The target is the UPF0250 protein CMK43_07950 from Cellvibrionales.

Target sequence: MRETPPLLEFPCSYPIKILGEKNPDLREQIVSVIKKHSSTFDDQLTKIRQSRKGRWQSITIVLHATGEHQIKAIYDDLSHNPLVRMVL

Starting nanobody, numbered sequentially along the chain: EVQLAESGGGLVEPGGSLRLSCAASGRISSYPILGWGRQAPGKQRELVATINIFEVANYVDSVKGRFTISRDNAKNTVYLQMNSLKPEDTAVYYCNAQRWGSNLDLGSSWGQGTQVTVSS

Computed backbone of the complex, before any changes:
Amino acid sequence: MRETPPLLEFPCSYPIKILGEKNPDLREQIVSVIKKHSSTFDDQLTKIRQSRKGRWQSITIVLHATGEHQIKAIYDDLSHNPLVRMVL
Amino acid sequence: EVQLAESGGGLVEPGGSLRLSCAASGRISSYPILGWGRQAPGKQRELVATINIFEVANYVDSVKGRFTISRDNAKNTVYLQMNSLKPEDTAVYYCNAQRWGSNLDLGSSWGQGTQVTVSS
Repeated sequence: MRETPPLLEFPCSYPIKILGEKNPDLREQIVSVIKKHSSTFDDQLTKIRQSRKGRWQSITIVLHATGEHQIKAIYDDLSHNPLVRMVL
Repeated sequence: EVQLAESGGGLVEPGGSLRLSCAASGRISSYPILGWGRQAPGKQRELVATINIFEVANYVDSVKGRFTISRDNAKNTVYLQMNSLKPEDTAVYYCNAQRWGSNLDLGSSWGQGTQVTVSS
């Protein structure tokens, strides 16, 4: 049986990785965006990795996703943040 | 396990266009994040465009409005349409596929690269 990518079944746990500048404000700004779109966000699962010698960090959050529109709205908000380089 | 092979690079004049293609030996549908990175001489490789399973594209500022990423799961191929090319776009371009591991680690697979040179 050839497997196609499954459609996401909502609600589900959906990780989002944000690549951004090494700036102490970045996490707070990301959390603010997530909380605007999610009443059930659990920041305890948030993971931060910083480069040893670079100017970047990655922040991974786990969204309790309720639909495609929610995810797309979060991506759009994050992509307008000047500290954010890429949203994955 | 996925193997990625880029094509479509070349020499082009400023203002010109190129379309890069990335053929995969595994199923790109298993990779929630597909992308293109580039590495200019003496610089670190940087992601410039990504596309997720909802076909939401994300670009670095330096290529916004000029580059378009797309995916064709039926052909198992990722594309990068590059318009209005500038000398600073000169780099080796790499296809990228990423998927989540069990510990919130995002694992990456990269291709071998295709050279893009923008010069008059």

All structures and outcomes here come from computational prediction, and none from an assay.

## Candidate 1: E55D

The prediction for E55D is improved binding to the target. The swap shortens an acidic side chain in CDR2 by one carbon. Neither Glu55 nor Asp55 keeps a contact with the target, and the neighbouring Phe54 loses its packing against target Lys72, so the contacts do not explain the gain. This candidate becomes the reference, the best design so far, on which further swaps are made.

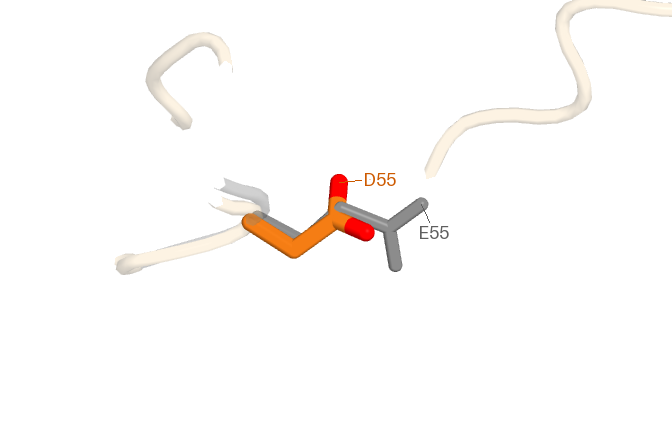
E55D, with the old side chain gray and the new one orange; target residues, blue when present, are too distant to be drawn. These views use one predicted model apiece and draw its polar contacts as dashes; the text counts only contacts that most of the models share.

## Candidate 2: Q98M

Next to the reference, the Q98M variant is predicted to bind better. This CDR3 position only grazes target Leu88, before and after. Nonpolar methionine may suit a nearby leucine better than an amide does, though no new contact confirms this. Met98 is carried forward.

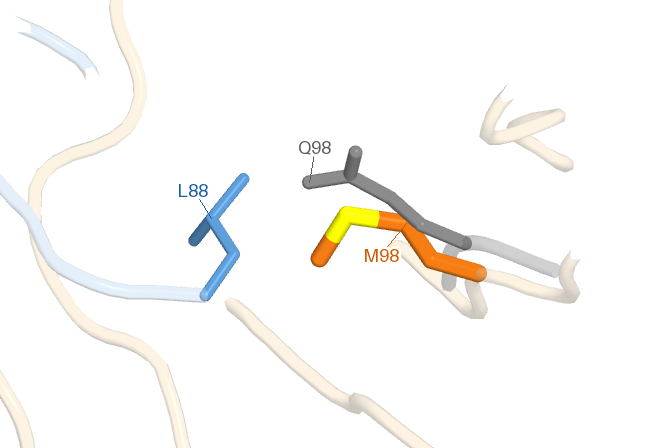
Q98M beside target Leu88.

## Candidate 3: V56I

The V56I variant is expected to bind about the same as the reference. In CDR2, both valine and isoleucine rest against Lys72 and Tyr75 on a target helix, and the extra carbon finds no new partner. The reference keeps Val56.

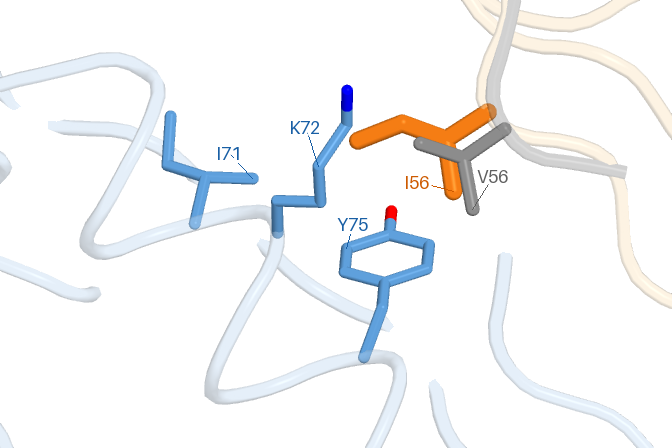
V56I with target Ile71, Lys72 and Tyr75.

## Candidate 4: N52R and W100I

With N52R and W100I, the complex is predicted to form far less readily. In CDR2, Arg52 leans on target Tyr75, which Asn52 only brushes. In CDR3, Trp100 covers target Pro15, Lys17 and Thr60, whereas Ile100 just skims Leu88. The binder shifts, and its Phe54 leaves target Ile71. Losing the broad indole ring is a plausible cause, but the two swaps cannot be separated here. Neither is kept.

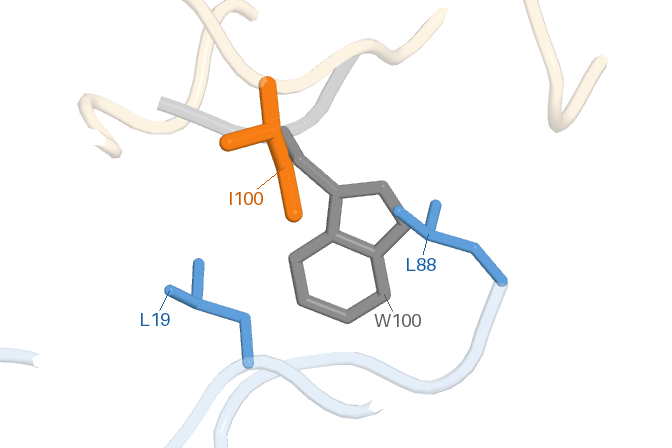
W100I near target Leu19 and Leu88, with the old binder superimposed on the new pose.

## Candidate 5: N52V and V56I

For N52V with V56I, the model gives improved binding. Val52 settles against target Tyr75, replacing the faint contacts of Asn52 with Tyr14 and Tyr75, while Ile56 retains target Lys72 and Tyr75. Target Tyr14 changes partners, from binder Phe54 to Ile53.

Since V56I alone makes little difference, the gain points to Val52, at least alongside Ile56. A small nonpolar side chain probably fits the tyrosine ring better than an amide. Both swaps enter the reference.

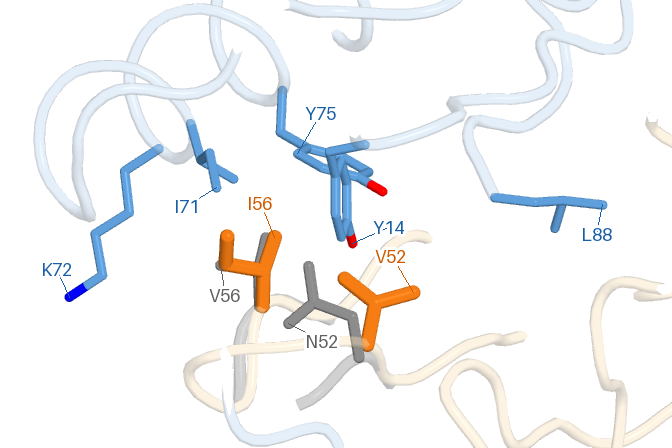
N52V and V56I among target Tyr14, Ile71, Lys72, Tyr75 and Leu88.

## Candidate 6: V52E

Against the new reference, V52E is predicted to bind far worse. The model cannot place the binder reliably, so there are no new contacts to read. The swap puts a carboxylate where valine meets target Tyr75, and stripping water from that charge is likely to be costly. Val52 stays.

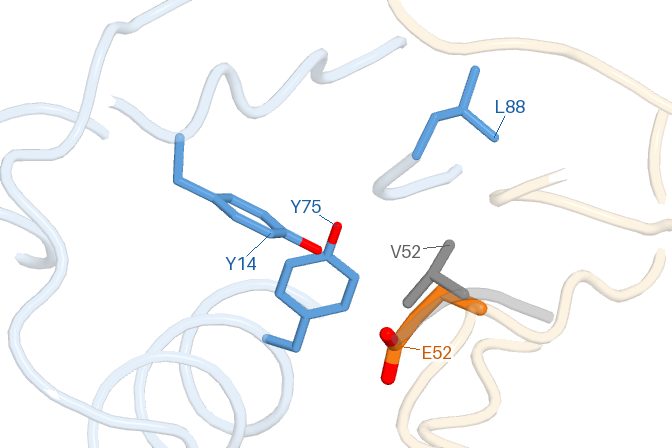
V52E with target Tyr14, Tyr75 and Leu88.

## Candidate 7: F54E

For the F54E variant, expected binding is much weaker. In the reference, Phe54 of CDR2 lies against target Phe10 and the helix residues Glu68, Ile71 and Lys72. With glutamate, no dependable arrangement emerges. The swap removes an aromatic ring and may also bring repulsion from target Glu68. Phe54 is retained.

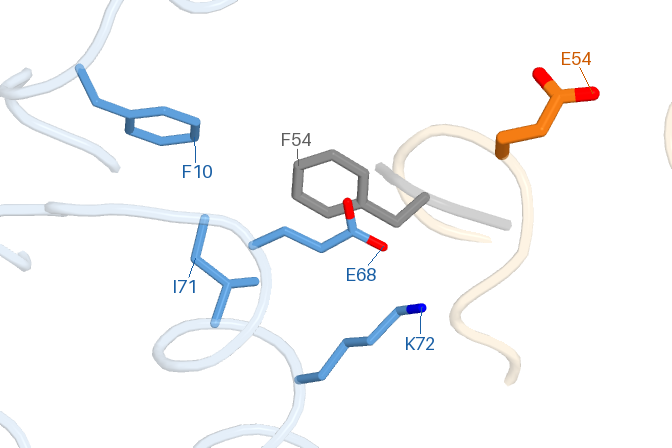
F54E overlaid on the earlier pose, with target Phe10, Glu68, Ile71 and Lys72.

## Candidate 8: I56G

After I56G, the modelled complex forms far less readily, and its geometry is uncertain. Glycine has no side chain to replace the packing of Ile56 against target Lys72 and Tyr75, and it may also loosen CDR2. The swap is dropped.

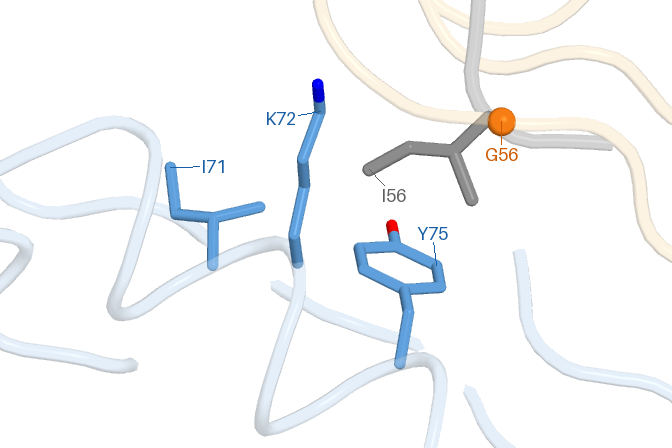
I56G overlaid on the earlier pose, with target Ile71, Lys72 and Tyr75.

## Candidate 9: W100M

The prediction for W100M is severely impaired binding. Met100 keeps target Pro15 and reaches Tyr14, but gives up Lys17 and Thr60. Other CDR3 contacts go too: the backbone hydrogen bond from Asn103 to target Lys47, the packing of Leu104 against target Val62, and the salt bridge from Asp105 to target Arg49. Binder Val52 does gain target Leu88. The losses suggest that the rigid tryptophan helps position its whole loop, and Trp100 stays.

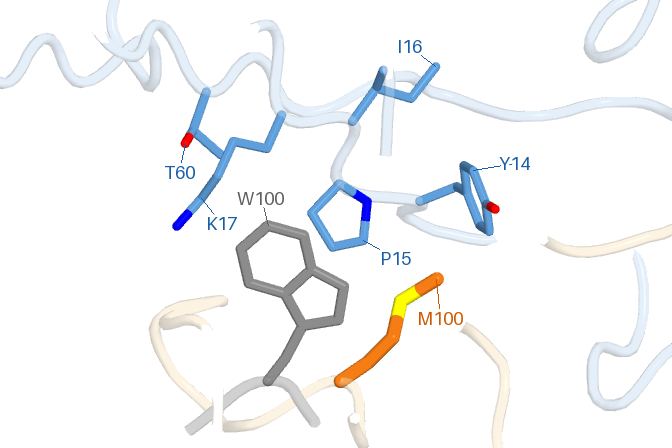
W100M with target Tyr14, Pro15, Ile16, Lys17 and Thr60.

## Candidate 10: W100V

Compared with the reference, W100V binds far worse in the model. Of the tryptophan's target partners, valine holds only Pro15. Target Leu88 gains binder Val52 but loses the framework residue Leu47. Being nonpolar is apparently not enough at position 100, where spanning the target's strands seems to take a large, flat side chain. The reference is unchanged.

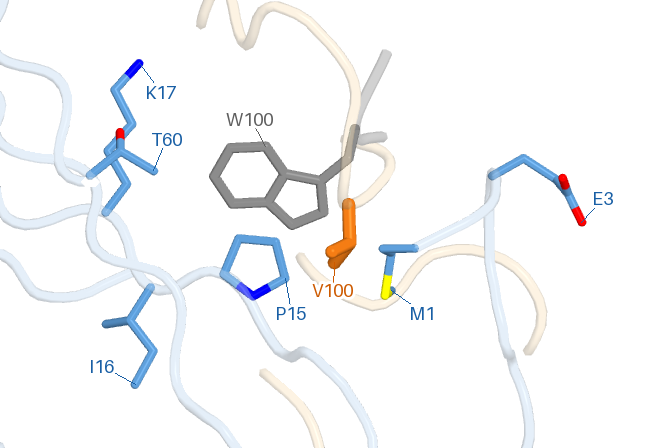
W100V with target residues including Pro15, Ile16, Lys17 and Thr60.

## Candidate 11: S30Y and I56Y

The variant carrying S30Y and I56Y is expected to bind worse. Position 30, in CDR1, has no lasting target contact in either form. Tyr56 keeps target Tyr75, loses Lys72, and adds packing with Asp76 and a hydrogen bond to its backbone. Binder Met98 gains target Leu88, while Phe54 loses target Phe10. The bulkier residue at 56 may disturb CDR2 despite its new hydrogen bond, although Tyr30 could also contribute. Neither swap is kept.

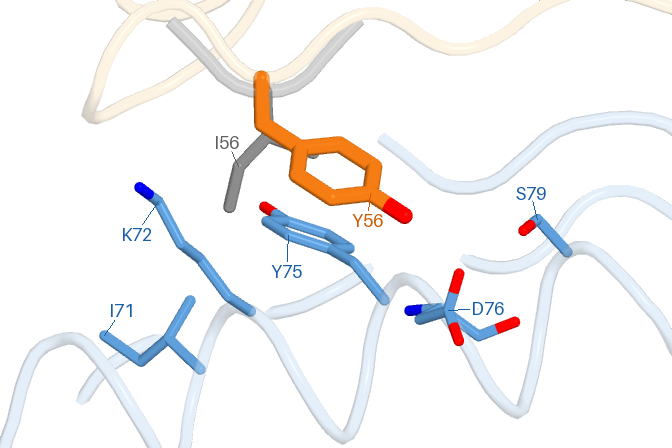
I56Y with target Ile71, Lys72, Tyr75, Asp76 and Ser79.

## Candidate 12: F54K

With F54K, the complex is computed to form much less readily, and the binder has no trustworthy placement. Lysine could in principle pair with target Glu68, but it lacks the ring that meets target Phe10 and Ile71. Both charges fare badly here, which suggests that nonpolar packing matters more than the sign of the charge. Phe54 remains.

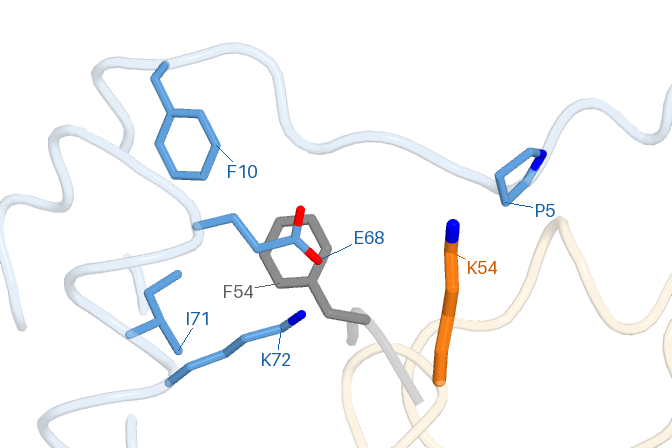
F54K with target Pro5, Phe10, Glu68, Ile71 and Lys72.

## Candidate 13: I53P

For I53P, the model gives greatly impaired binding. Ile53, in CDR2, touches target Leu8 and Tyr14, whereas proline keeps only Tyr14. Target Leu88 again trades binder Leu47 for Val52. Proline has less reach and restricts the backbone, so it may distort a loop rich in contacts. It is not adopted.

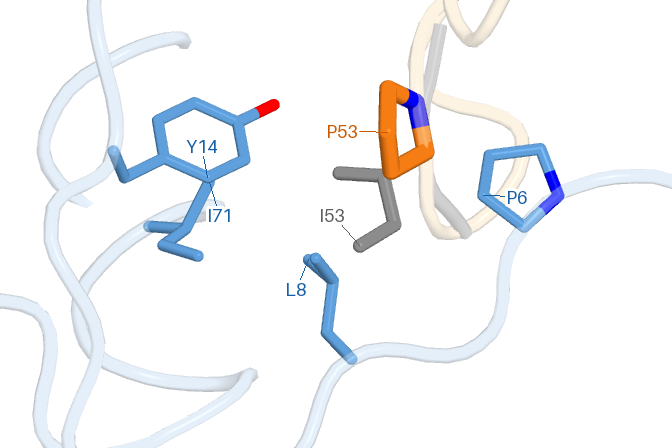
I53P with target Pro6, Leu8, Tyr14 and Ile71.

## Candidate 14: I33F and Y59L

Next to the reference, the variant with I33F and Y59L is predicted to bind far worse. In CDR1, Phe33 meets target Leu88 as isoleucine does. In CDR2, Tyr59 lightly touches target Arg85 and Met86, and Leu59 brushes only Met86. Binder Val52 and Leu104 even gain target Leu88 and Pro15, respectively. The contacts do not account for so large a drop, and neither swap can be singled out. Both are discarded.

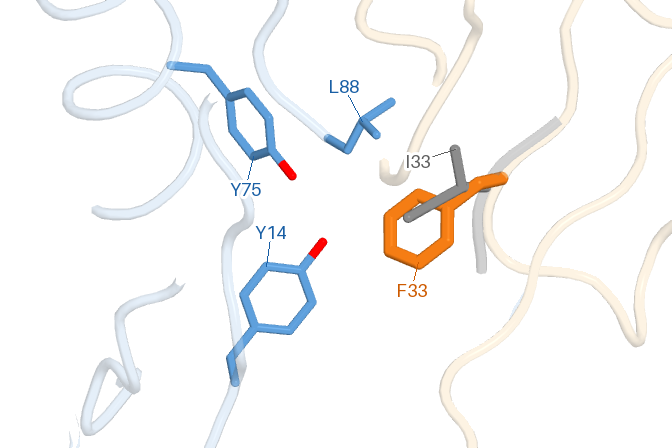
I33F with target Tyr14, Tyr75 and Leu88.

## Candidate 15: I56A

For the I56A variant, expected binding is much poorer. Alanine still reaches target Tyr75 but not Lys72, and binder Leu106 loses target Lys17. Taken with the glycine result, this suggests that position 56 needs at least the bulk of valine to span the two helix residues. Ile56 stays.

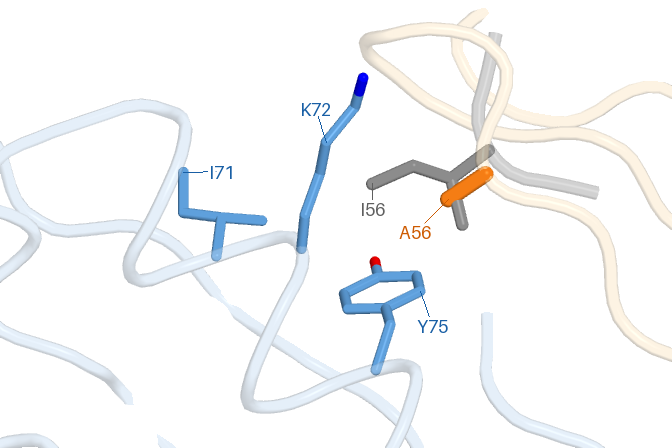
I56A with target Ile71, Lys72 and Tyr75.

## Candidate 16: I53P and N103S

After I53P and N103S, the modelled complex forms far less readily. This time Pro53 keeps target Leu8 and loses Tyr14. Ser103 lacks the backbone hydrogen bond from Asn103 to target Lys47 and only grazes Lys17. The binder shifts: Trp100 exchanges target Lys17 and Thr60 for Tyr14, and Leu104 also leaves Thr60. I53P is already very damaging alone, so the effect of N103S remains unknown. Neither is kept.

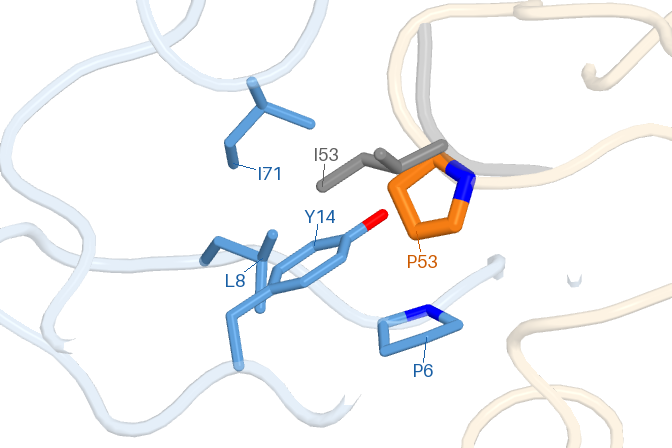
I53P in the double variant, with target Pro6, Leu8, Tyr14 and Ile71.

## The resulting design

Candidate 5 is the best overall. It carries N52V, E55D, V56I and Q98M, and is predicted to bind far better than the start, with a confidently modelled interface.

Final sequence: EVQLAESGGGLVEPGGSLRLSCAASGRISSYPILGWGRQAPGKQRELVATIVIFDIANYVDSVKGRFTISRDNAKNTVYLQMNSLKPEDTAVYYCNAMRWGSNLDLGSSWGQGTQVTVSS

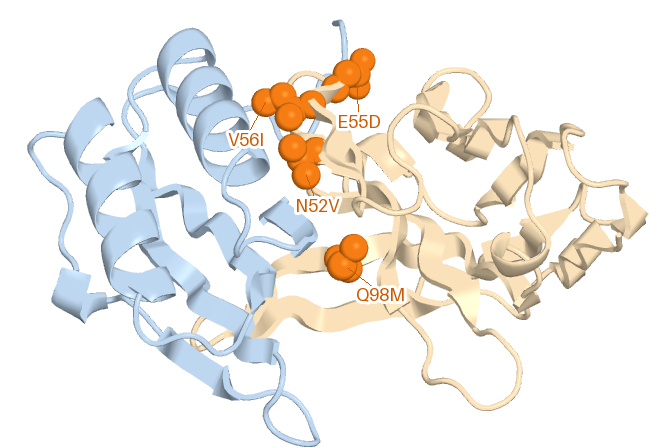
The final complex, with the target pale blue, the binder pale orange and the changed side chains as orange spheres.

## What this target wants

The predictions favor a nonpolar CDR2 face: compact Val52 against target Tyr75, Ile53 against Leu8 and Tyr14, aromatic Phe54 between Phe10 and the helix, and valine or isoleucine at 56 across Lys72 and Tyr75. In CDR3, they favor the broad ring of Trp100 over target Pro15, Lys17 and Thr60. Binder Asp55 and Met98 also help, for reasons the contacts leave open.

Other modelled contacts are not tested individually. Binder Ile33, Leu47 and Thr50 surround target Leu88, and Asn58 hydrogen bonds to the backbone of target Val87. Salt bridges join binder Glu46 to target Arg85, and Asp105 to target Lys47 and Arg49.

In the binder, the predictions argue against glutamate at 52, proline at 53, either charge at 54, glycine or alanine at 56, and smaller aliphatic replacements for Trp100.